# Antibody Fv edits against a Streptomyces transglycosylase SLT domain-containing protein

Target, a Streptomyces transglycosylase SLT domain-containing protein: MRRRIRAVFIEAPDRAVAIADCQSFLDPPHILPNINGTRNWGLFQISDARLKELGGTPGKALDPEWNIHAAKRLWSRDRDFGDWPHCDRAFRGSPSPSPSP

Starting Fv, numbered sequentially along each chain: VH: EVQLQESGPSLVKPSQTLSLTCSVTGDEDTDISASWIRKFPGNKLEYMGYILLAGETNYHPSLKSRISITRDTSKNQHYLQLSSVTTEDTATYYCANGNFLYWGEGTLVTVSA VL: DIVLTQSPATLSVTPGDSVSLSCRASQSIITNLHWYQQKSHESPRLLIKYATMSLSGIPSRFSGSGSGTDFTLSINSVETEDFGMYFCQQRLNKLMTFGGGTKLEIK

Here is the predicted structure of the unmutated complex.
């Protein structure tokens, strides 16, 4: 699983793996409910709203290949992990190497 | 494949700190997130806490005042510390990876005077 | 806390019998229910993840079903190596919990 994530997130491979670890323990079938009755799906916990934007379904979101690429599309909007603010905040407290300016 | 092995003392006196090490080896990436689980006499399992790849920890609320989970990524080791132990902390202690696919063999820790 | 209640506590069977082990959650956990086997002097072994998904190398006689609050582990034609403890686990939130276990023993 980690190799598949790294192959897609070539710009930030370790950070992408750490985000997926935090979101799902790197386990593709992971599903969590939100307080508002919506759900988050799969490796990167893609929300119902983001699935609709990406033309996905819950079934696709549980497929690791689809989920990783969906996460890459979300990441590409701002070239950051802002769609995963809780797990991204935890990682920013850890990394040794500084990002390039 | 990843292999986990617990080590540490088998006997601890009440009020002392229990310290265990989980060593991770294998032919895959051994930089893992890890959980600690214990099994009491009478076959009851209790999740204790975890540490993520980024170092964030989560602890069971009943243990939060006494538990510390840390790691040393250069040694591929994770550490459990449980302070102020009582005889009720007598259990077999396991480490497991984040999705519980790989478990250590477990180590029995007896807390007695 | 999410409480998992396993029943029965003990199940005595003859090899070749088919059995069902129950796990009930105190609130909906969707499909975040995992089944473990633990034989004497061994560590737990993950059998079924996410209610129904068998791990590689698990015999086909083991199957899981259910969603929401009611979950079942089925063993079709119990074999002598199947005797031991069975635990369910939920991972819906960070406070993971285990059921009290079912002991599968020879009659």
């Amino acid at each position: 699983m980690r190799r598949r994530i790294r192959a897609v997130f070539i710009e930030a491979p370790d950070r992408a793996v750490a985000i997926a670890d935090c979101q799902s323990f790197l386990d593709p079938p992971h599903i969590l409910p939100n307080i508002n009755g919506t759900r988050n799906w799969g490796l990167f916990q893609i929300s119902d709203a983001r699935l609709k934007e990406l033309g996905g379904t819950p079934g696709k979101a549980l497929d690791p290949e689809w989920n990783i690429h969906a996460a890459k599309r979300l990441w590409s909007r701002d070239r950051d992990f802002g769609d995963w603010p809780h797990c991204d905040r935890a990682f920013r407290g850890s990394p040794s190497p500084s990002p390039s300016p | 494949e990843v292999q986990l092995q617990e080590s540490g003392p088998s006997l601890v006196k009440p009020s002392q700190t229990l310290s265990l090490t989980c060593s991770v080896t294998g032919d895959e990436d051994t930089d893992i997130s890890a959980s600690w689980i214990r099994k009491f006499p009478g076959n009851k399992l209790e999740y204790m806490g975890y540490i993520l790849l980024a170092g964030e920890t989560n602890y069971h609320p009943s243990l939060k005042s006494r538990i510390s989970i840390t790691r040393d990524t250069s040694k591929n080791q994770h550490y459990l510390q449980l302070s102020s132990v009582t005889t009720e902390d007598t259990a077999t202690y396991y480490c497991a990876n984040g999705n519980f696919l790989y478990w250590g063999e477990g180590t029995l820790v007896t807390v007695s005077a | 806390d999410i409480v998992l209640t396993q029943s029965p506590a003990t199940l005595s069977v003859t090899p070749g019998d088919s059995v069902s082990l129950s796990c009930r959650a105190s609130q909906s956990i969707i499909t975040n229910l995992h089944w473990y086997q633990q034989k004497s002097h061994e560590s737990p072994r993950l059998l079924i993840k996410y209610a129904t998904m068998s791990l590689s190398g698990i015999p086909s006689r083991f199957s899981g079903s259910g969603s929401g609050t009611d979950f079942t582990l089925s063993i079709n034609s119990v074999e002598t190596e199947d005797f031991g403890m069975y635990f369910c686990q939920q991972r819906l939130n960070k406070l993971m919990t285990f059921g009290g276990g079912t002991k599968l023993e020879i009659k």

No binder described here was made or assayed; all structures and binding effects are predictions.

## Step 1: heavy-chain D31→N and L101→E

Heavy-chain D31→N and L101→E raised predicted affinity, and the variant became the current lead. In CDR-H1, N31 kept the backbone hydrogen bond to target R2. In CDR-H3, where leucine had made no steady contact, E101 placed a negative charge near target D27. That pairing would normally repel, so the contacts do not explain the gain.

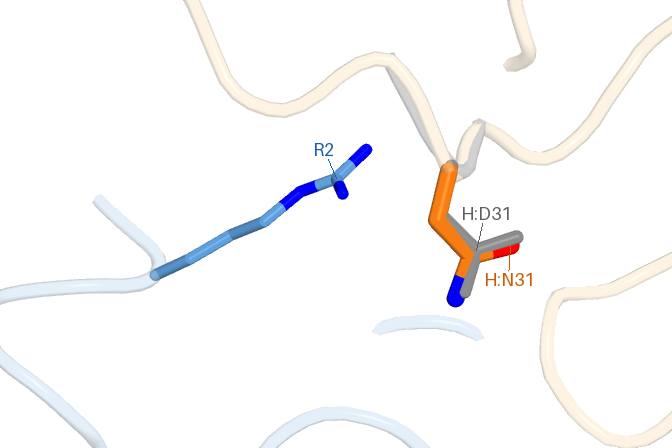
Heavy-chain D31→N beside target R2, with the old side chain gray, the new one orange and target residues blue. The close-ups each come from a single predicted structure, whose polar contacts are dashed; the text counts only contacts that most of the models share.

## Step 2: heavy-chain S33→M and G98→I

Heavy-chain S33→M and G98→I strongly underperformed the current lead in silico and could not be placed reliably. S33 in CDR-H1 had hydrogen-bonded to target D21, while G98 in CDR-H3 had grazed target F25. Losing the hydroxyl or crowding either small site may have been responsible.

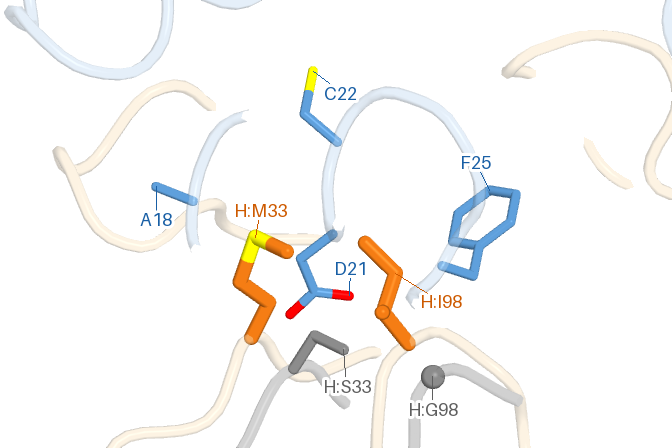
Heavy-chain S33→M and G98→I with target A18, D21, C22 and F25.

## Step 3: heavy-chain Y50→V and L53→W

With heavy-chain Y50→V and L53→W in CDR-H2, the modelled interface deteriorated sharply. Valine lost the tyrosine's packing against target F25. Tryptophan kept the leucine's contacts with target V17 and D21 and added D14 and A18, but this wider coverage apparently did not compensate.

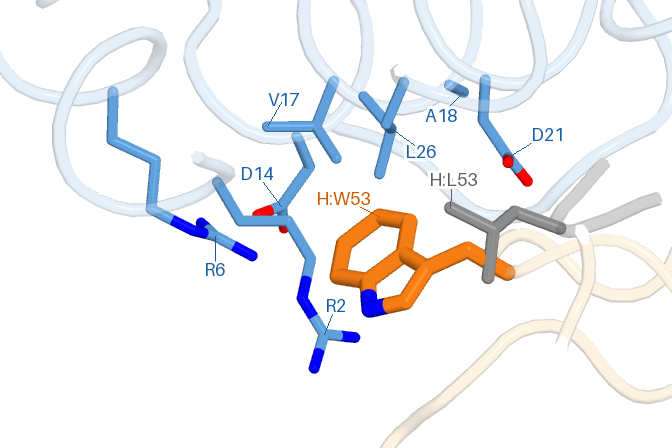
Heavy-chain L53→W with target D14, V17, A18 and D21.

## Step 4: heavy-chain I32→G, G98→L; light-chain I30→V, Y50→R

Heavy-chain I32→G and G98→L with light-chain I30→V and Y50→R were predicted to be highly damaging, leaving the binding mode uncertain. The heavy-chain sites had made only marginal contact. Light-chain I30 (CDR-L1) had rested against target I31, P33 and R39, and Y50 (CDR-L2) had covered target D27, P29 and H30. Losing that ring was one plausible cause.

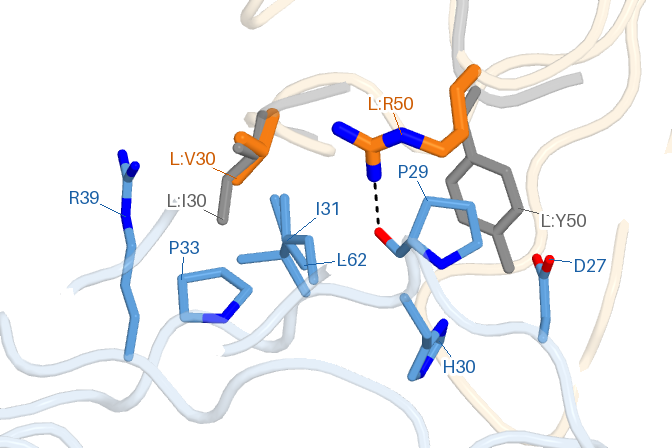
Light-chain Y50→R and I30→V with target D27, P29, H30, I31, P33 and R39.

## Step 5: light-chain T31→N, M53→L and K94→R

Light-chain T31→N, M53→L and K94→R outperformed the current lead in silico and were carried forward. N31 (CDR-L1) and R94 (CDR-L3) hydrogen-bonded to the target backbone at P29 and C22, respectively, where their predecessors had only brushed the target. L53 (CDR-L2) preserved packing on target P29. The new bonds probably helped, although no edit was isolated.

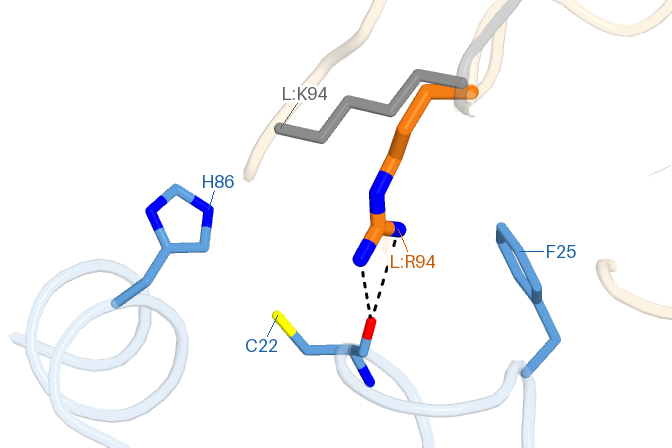
Light-chain K94→R with target C22, F25 and H86.

## Step 6: light-chain Y50→M and L92→G

Predicted affinity was much lower after light-chain Y50→M and L92→G. Methionine lay against target P29 and I31 but could not reproduce the tyrosine's hydrogen bonds to D27 and H30. Glycine in CDR-L3 gave up the leucine's packing on target P33. Either loss could have contributed.

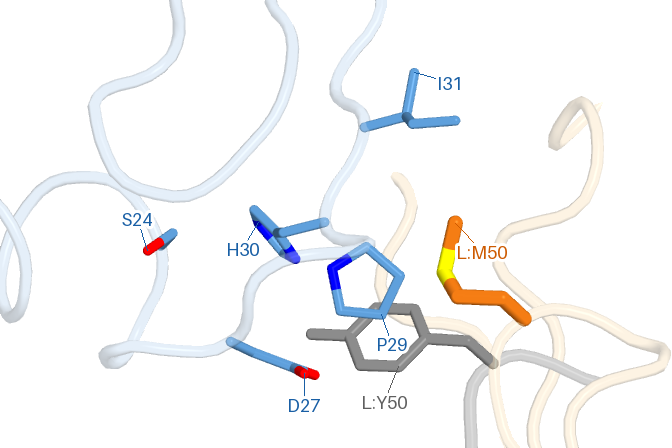
Light-chain Y50→M with target D27, P29, H30 and I31.

## Step 7: heavy-chain L52→N; light-chain L92→I

Heavy-chain L52→N and light-chain L92→I were predicted to be tolerated, with little net change, and were not retained. Isoleucine still packed on target P33. Asparagine in CDR-H2 lost the leucine's packing on target C22 and F25, suggesting that this contact was dispensable here.

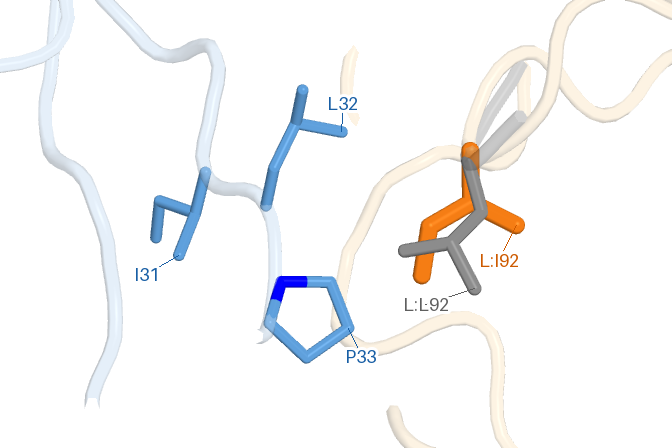
Light-chain L92→I with target I31, L32 and P33.

## Step 8: heavy-chain I32→L; light-chain N32→E, R91→E

The modelled interface deteriorated markedly with heavy-chain I32→L and light-chain N32→E and R91→E. The heavy-chain site stayed peripheral. Light-chain E32 (CDR-L1) lost hydrogen bonds to target H30 and the I31 backbone, while E91 (CDR-L3) traded the salt bridge with target D27 for a hydrogen bond to H30. Added acids probably suited this aspartate-bearing loop poorly.

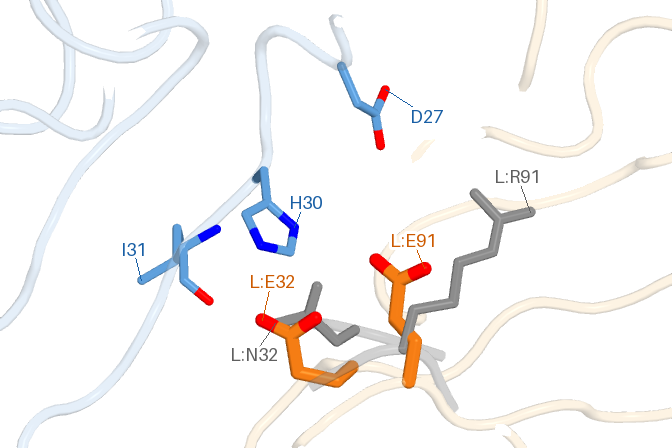
Light-chain N32→E and R91→E with target D27, H30 and I31.

## Step 9: heavy-chain L53→N, G98→D; light-chain N32→Y, M96→V

Heavy-chain L53→N and G98→D with light-chain N32→Y and M96→V underperformed badly in silico, and no dependable complex emerged. The edits replaced heavy-chain residues beside target D21 and F25, along with light-chain N32's hydrogen-bonding amide and the CDR-L3 methionine that had packed on F25. Their effects could not be separated.

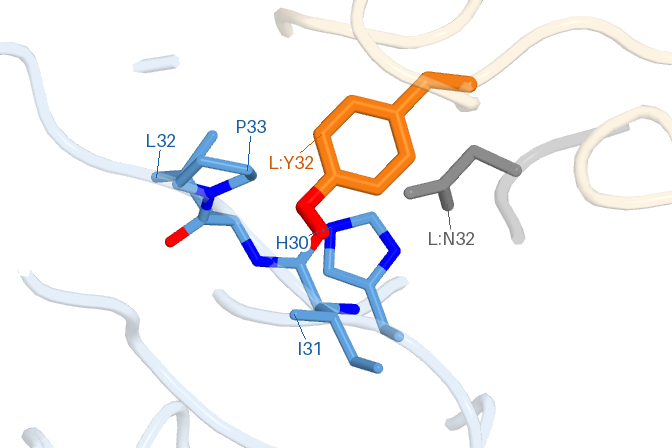
Light-chain N32→Y with target H30, I31, L32 and P33.

## Step 10: heavy-chain N99→R; light-chain N32→Y

Heavy-chain N99→R with light-chain N32→Y gave far lower predicted affinity, again without a reliable placement. N99 in CDR-H3 had lightly touched target F25 and D27. Both substitutions added bulk, and tyrosine may not have fitted where the small amide had bonded to the target loop.

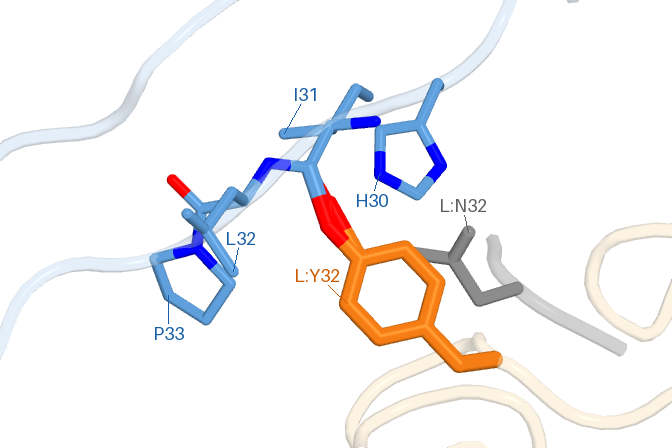
Light-chain N32→Y shown against target residues H30 to P33.

## Step 11: heavy-chain I32→K, N99→K; light-chain N31→L

Heavy-chain I32→K and N99→K plus light-chain N31→L were predicted to be severely damaging. Heavy-chain K32 made no steady contact. K99 packed on target F25 and D27, but light-chain R91 lost its salt bridge to D27, possibly through competition. Light-chain L31 also forfeited the hydrogen bond to the target P29 backbone.

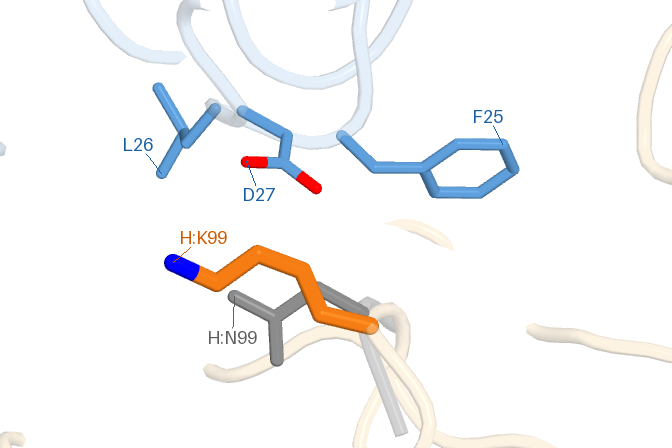
Heavy-chain N99→K with target F25, L26 and D27.

## Step 12: heavy-chain N99→D; light-chain R91→T

After heavy-chain N99→D and light-chain R91→T, predicted affinity fell steeply. Aspartate brought a like charge close to target D27 just as threonine removed a salt bridge to it. Heavy-chain E101 no longer lay near D27, but the overall exchange probably remained electrostatically unfavorable.

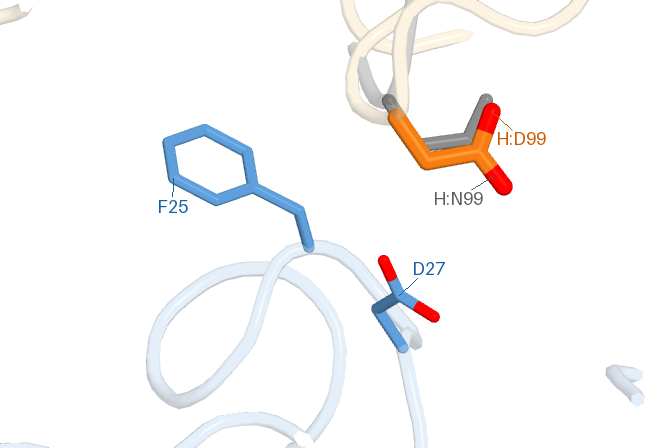
Heavy-chain N99→D with target F25 and D27.

## Step 13: heavy-chain L53→N; light-chain L53→V, R94→Y

Heavy-chain L53→N with light-chain L53→V and R94→Y underperformed by a wide margin in silico. The asparagine kept the backbone hydrogen bond to target D21 but lost packing on V17 and D21. The light-chain replacements disengaged from target P29 and C22, and heavy-chain N31 lost its bond to target R2. These losses probably accumulated.

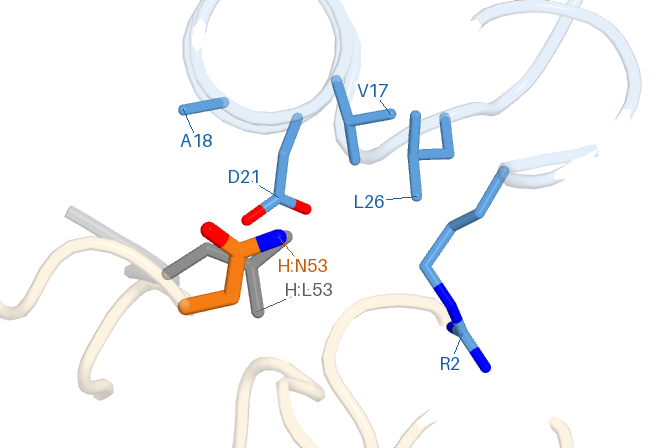
Heavy-chain L53→N with target R2, V17, A18 and D21.

## Step 14: heavy-chain N31→D; light-chain I29→V, N93→T, M96→F

Heavy-chain N31→D with light-chain I29→V, N93→T and M96→F was predicted to be advantageous, and this variant became the current lead. The restored aspartate kept the backbone hydrogen bond to target R2. Light-chain positions 29 (CDR-L1) and 93 (CDR-L3) remained without steady contacts. F96 took over packing on target F25, now joined by light-chain R94, so better enclosure of that ring may explain the gain.

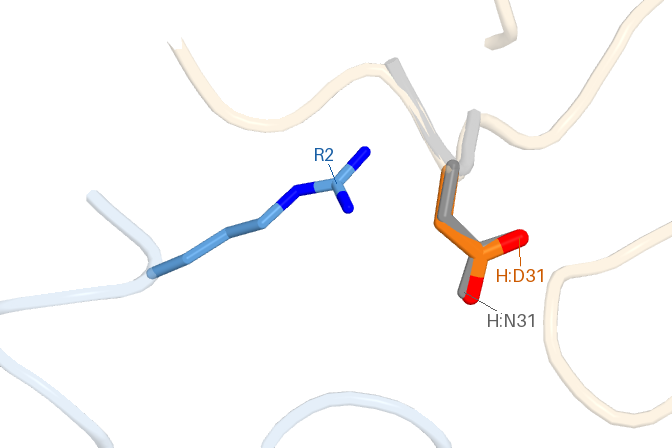
Heavy-chain N31→D beside target R2.

## Step 15: heavy-chain D31→S, S33→T, A54→E and G98→L

Heavy-chain D31→S, S33→T, A54→E and G98→L caused a large deterioration of the modelled interface. S31 and T33 lost the hydrogen bonds to target R2 and D21, respectively. Position 54 in CDR-H2 shifted from target F91 to A18. L98 gained packing on target F25, which apparently could not offset these changes.

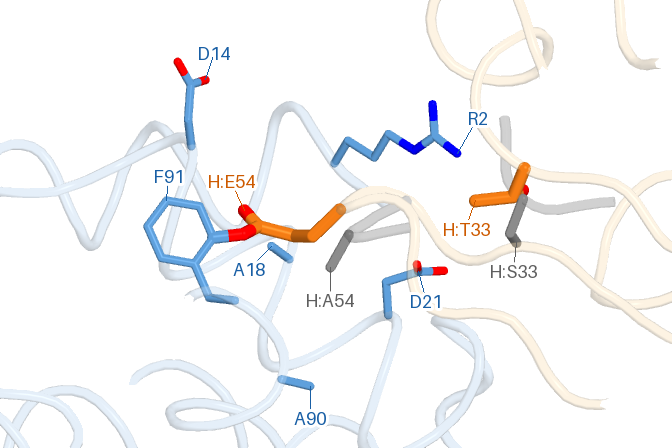
Heavy-chain A54→E and S33→T with target R2, A18, D21 and F91.

## Step 16: heavy-chain L52→K; light-chain N31→H, N32→V

Predicted affinity was far lower with heavy-chain L52→K and light-chain N31→H and N32→V. Lysine gained a salt bridge to target D21, and histidine hydrogen-bonded to the target P29 backbone. However, valine lost the bond to the target I31 backbone, heavy-chain E56 left target A90, and light-chain R94 stopped packing on target F25. The losses seemingly outweighed the gains.

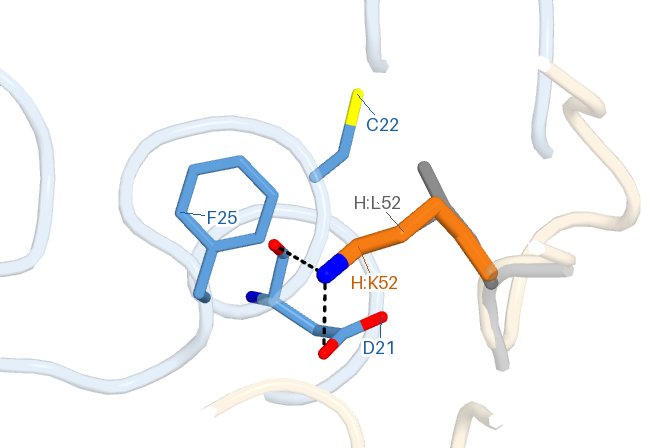
Heavy-chain L52→K with target D21, C22 and F25.

## Step 17: heavy-chain Y50→S, L53→S; light-chain L92→F

Heavy-chain Y50→S and L53→S with light-chain L92→F greatly underperformed in silico, leaving the Fv's position unresolved. The serines removed much of the surface that had met target F25, R2 and D21, a plausible cause. The effect of phenylalanine at the site facing target P33 remained unknown.

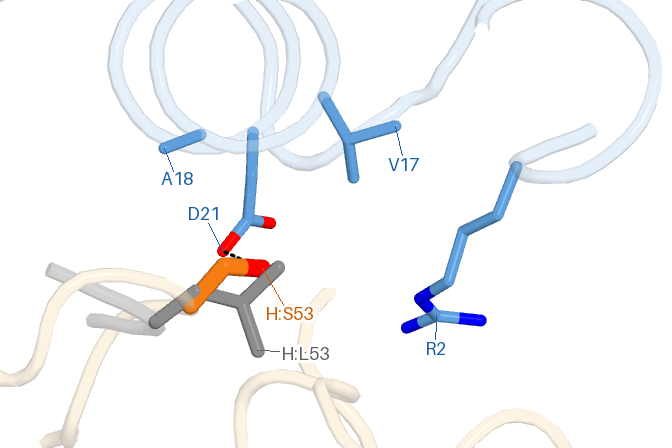
Heavy-chain L53→S with target R2, V17, A18 and D21.

## Step 18: heavy-chain D29→S; light-chain N32→S, R91→L, L92→Y

Heavy-chain D29→S with light-chain N32→S, R91→L and L92→Y was predicted to be very damaging. In CDR-H1, S29 loosened contact with target R2. Light-chain Y92 still packed on target P33, but S32 lost the bond to the target I31 backbone and L91 lost the salt bridge to D27. These polar losses probably mattered.

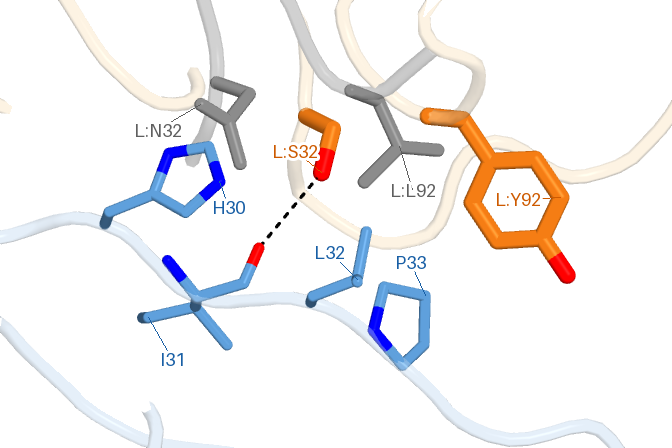
Light-chain L92→Y and N32→S with target H30, I31, L32 and P33.

## Final design and target preferences

The step 14 variant was the best overall, with a confidently modelled interface and much higher predicted affinity than the start. It carried heavy-chain L101→E and light-chain I29→V, T31→N, M53→L, N93→T, K94→R and M96→F.

Final sequence: VH: EVQLQESGPSLVKPSQTLSLTCSVTGDEDTDISASWIRKFPGNKLEYMGYILLAGETNYHPSLKSRISITRDTSKNQHYLQLSSVTTEDTATYYCANGNFEYWGEGTLVTVSA VL: DIVLTQSPATLSVTPGDSVSLSCRASQSVINNLHWYQQKSHESPRLLIKYATLSLSGIPSRFSGSGSGTDFTLSINSVETEDFGMYFCQQRLTRLFTFGGGTKLEIK

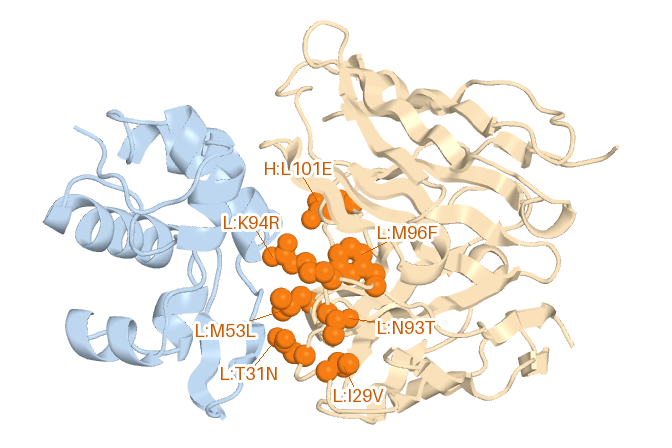
The final complex, with the target pale blue, the binder pale orange and side chains that differ from the start as orange spheres.

Because edits came in groups, preferences at single positions are inferences. At the target's D27–P33 stretch, the predictions favored light-chain K49 and R91 as positive partners for D27, Y50 for ring packing and hydrogen bonding, and a compact amide at 32 for the I31 backbone. Aliphatic residues at light-chain 30, 53 and 92 suited the target's prolines.

Around target F25, they favored aromatic heavy-chain Y50 and light-chain F96, with light-chain R94 reaching the C22 backbone. Target D21 was served by the hydroxyl of heavy-chain S33 and by heavy-chain L53, and target R2 by heavy-chain D29 and D31.

The predictions argued against enlarging heavy-chain G98, charging heavy-chain N99, or replacing light-chain N32, light-chain R91 or the tyrosine at position 50 of either chain. Variants that gained new contacts while giving up these established ones consistently fared worse in silico.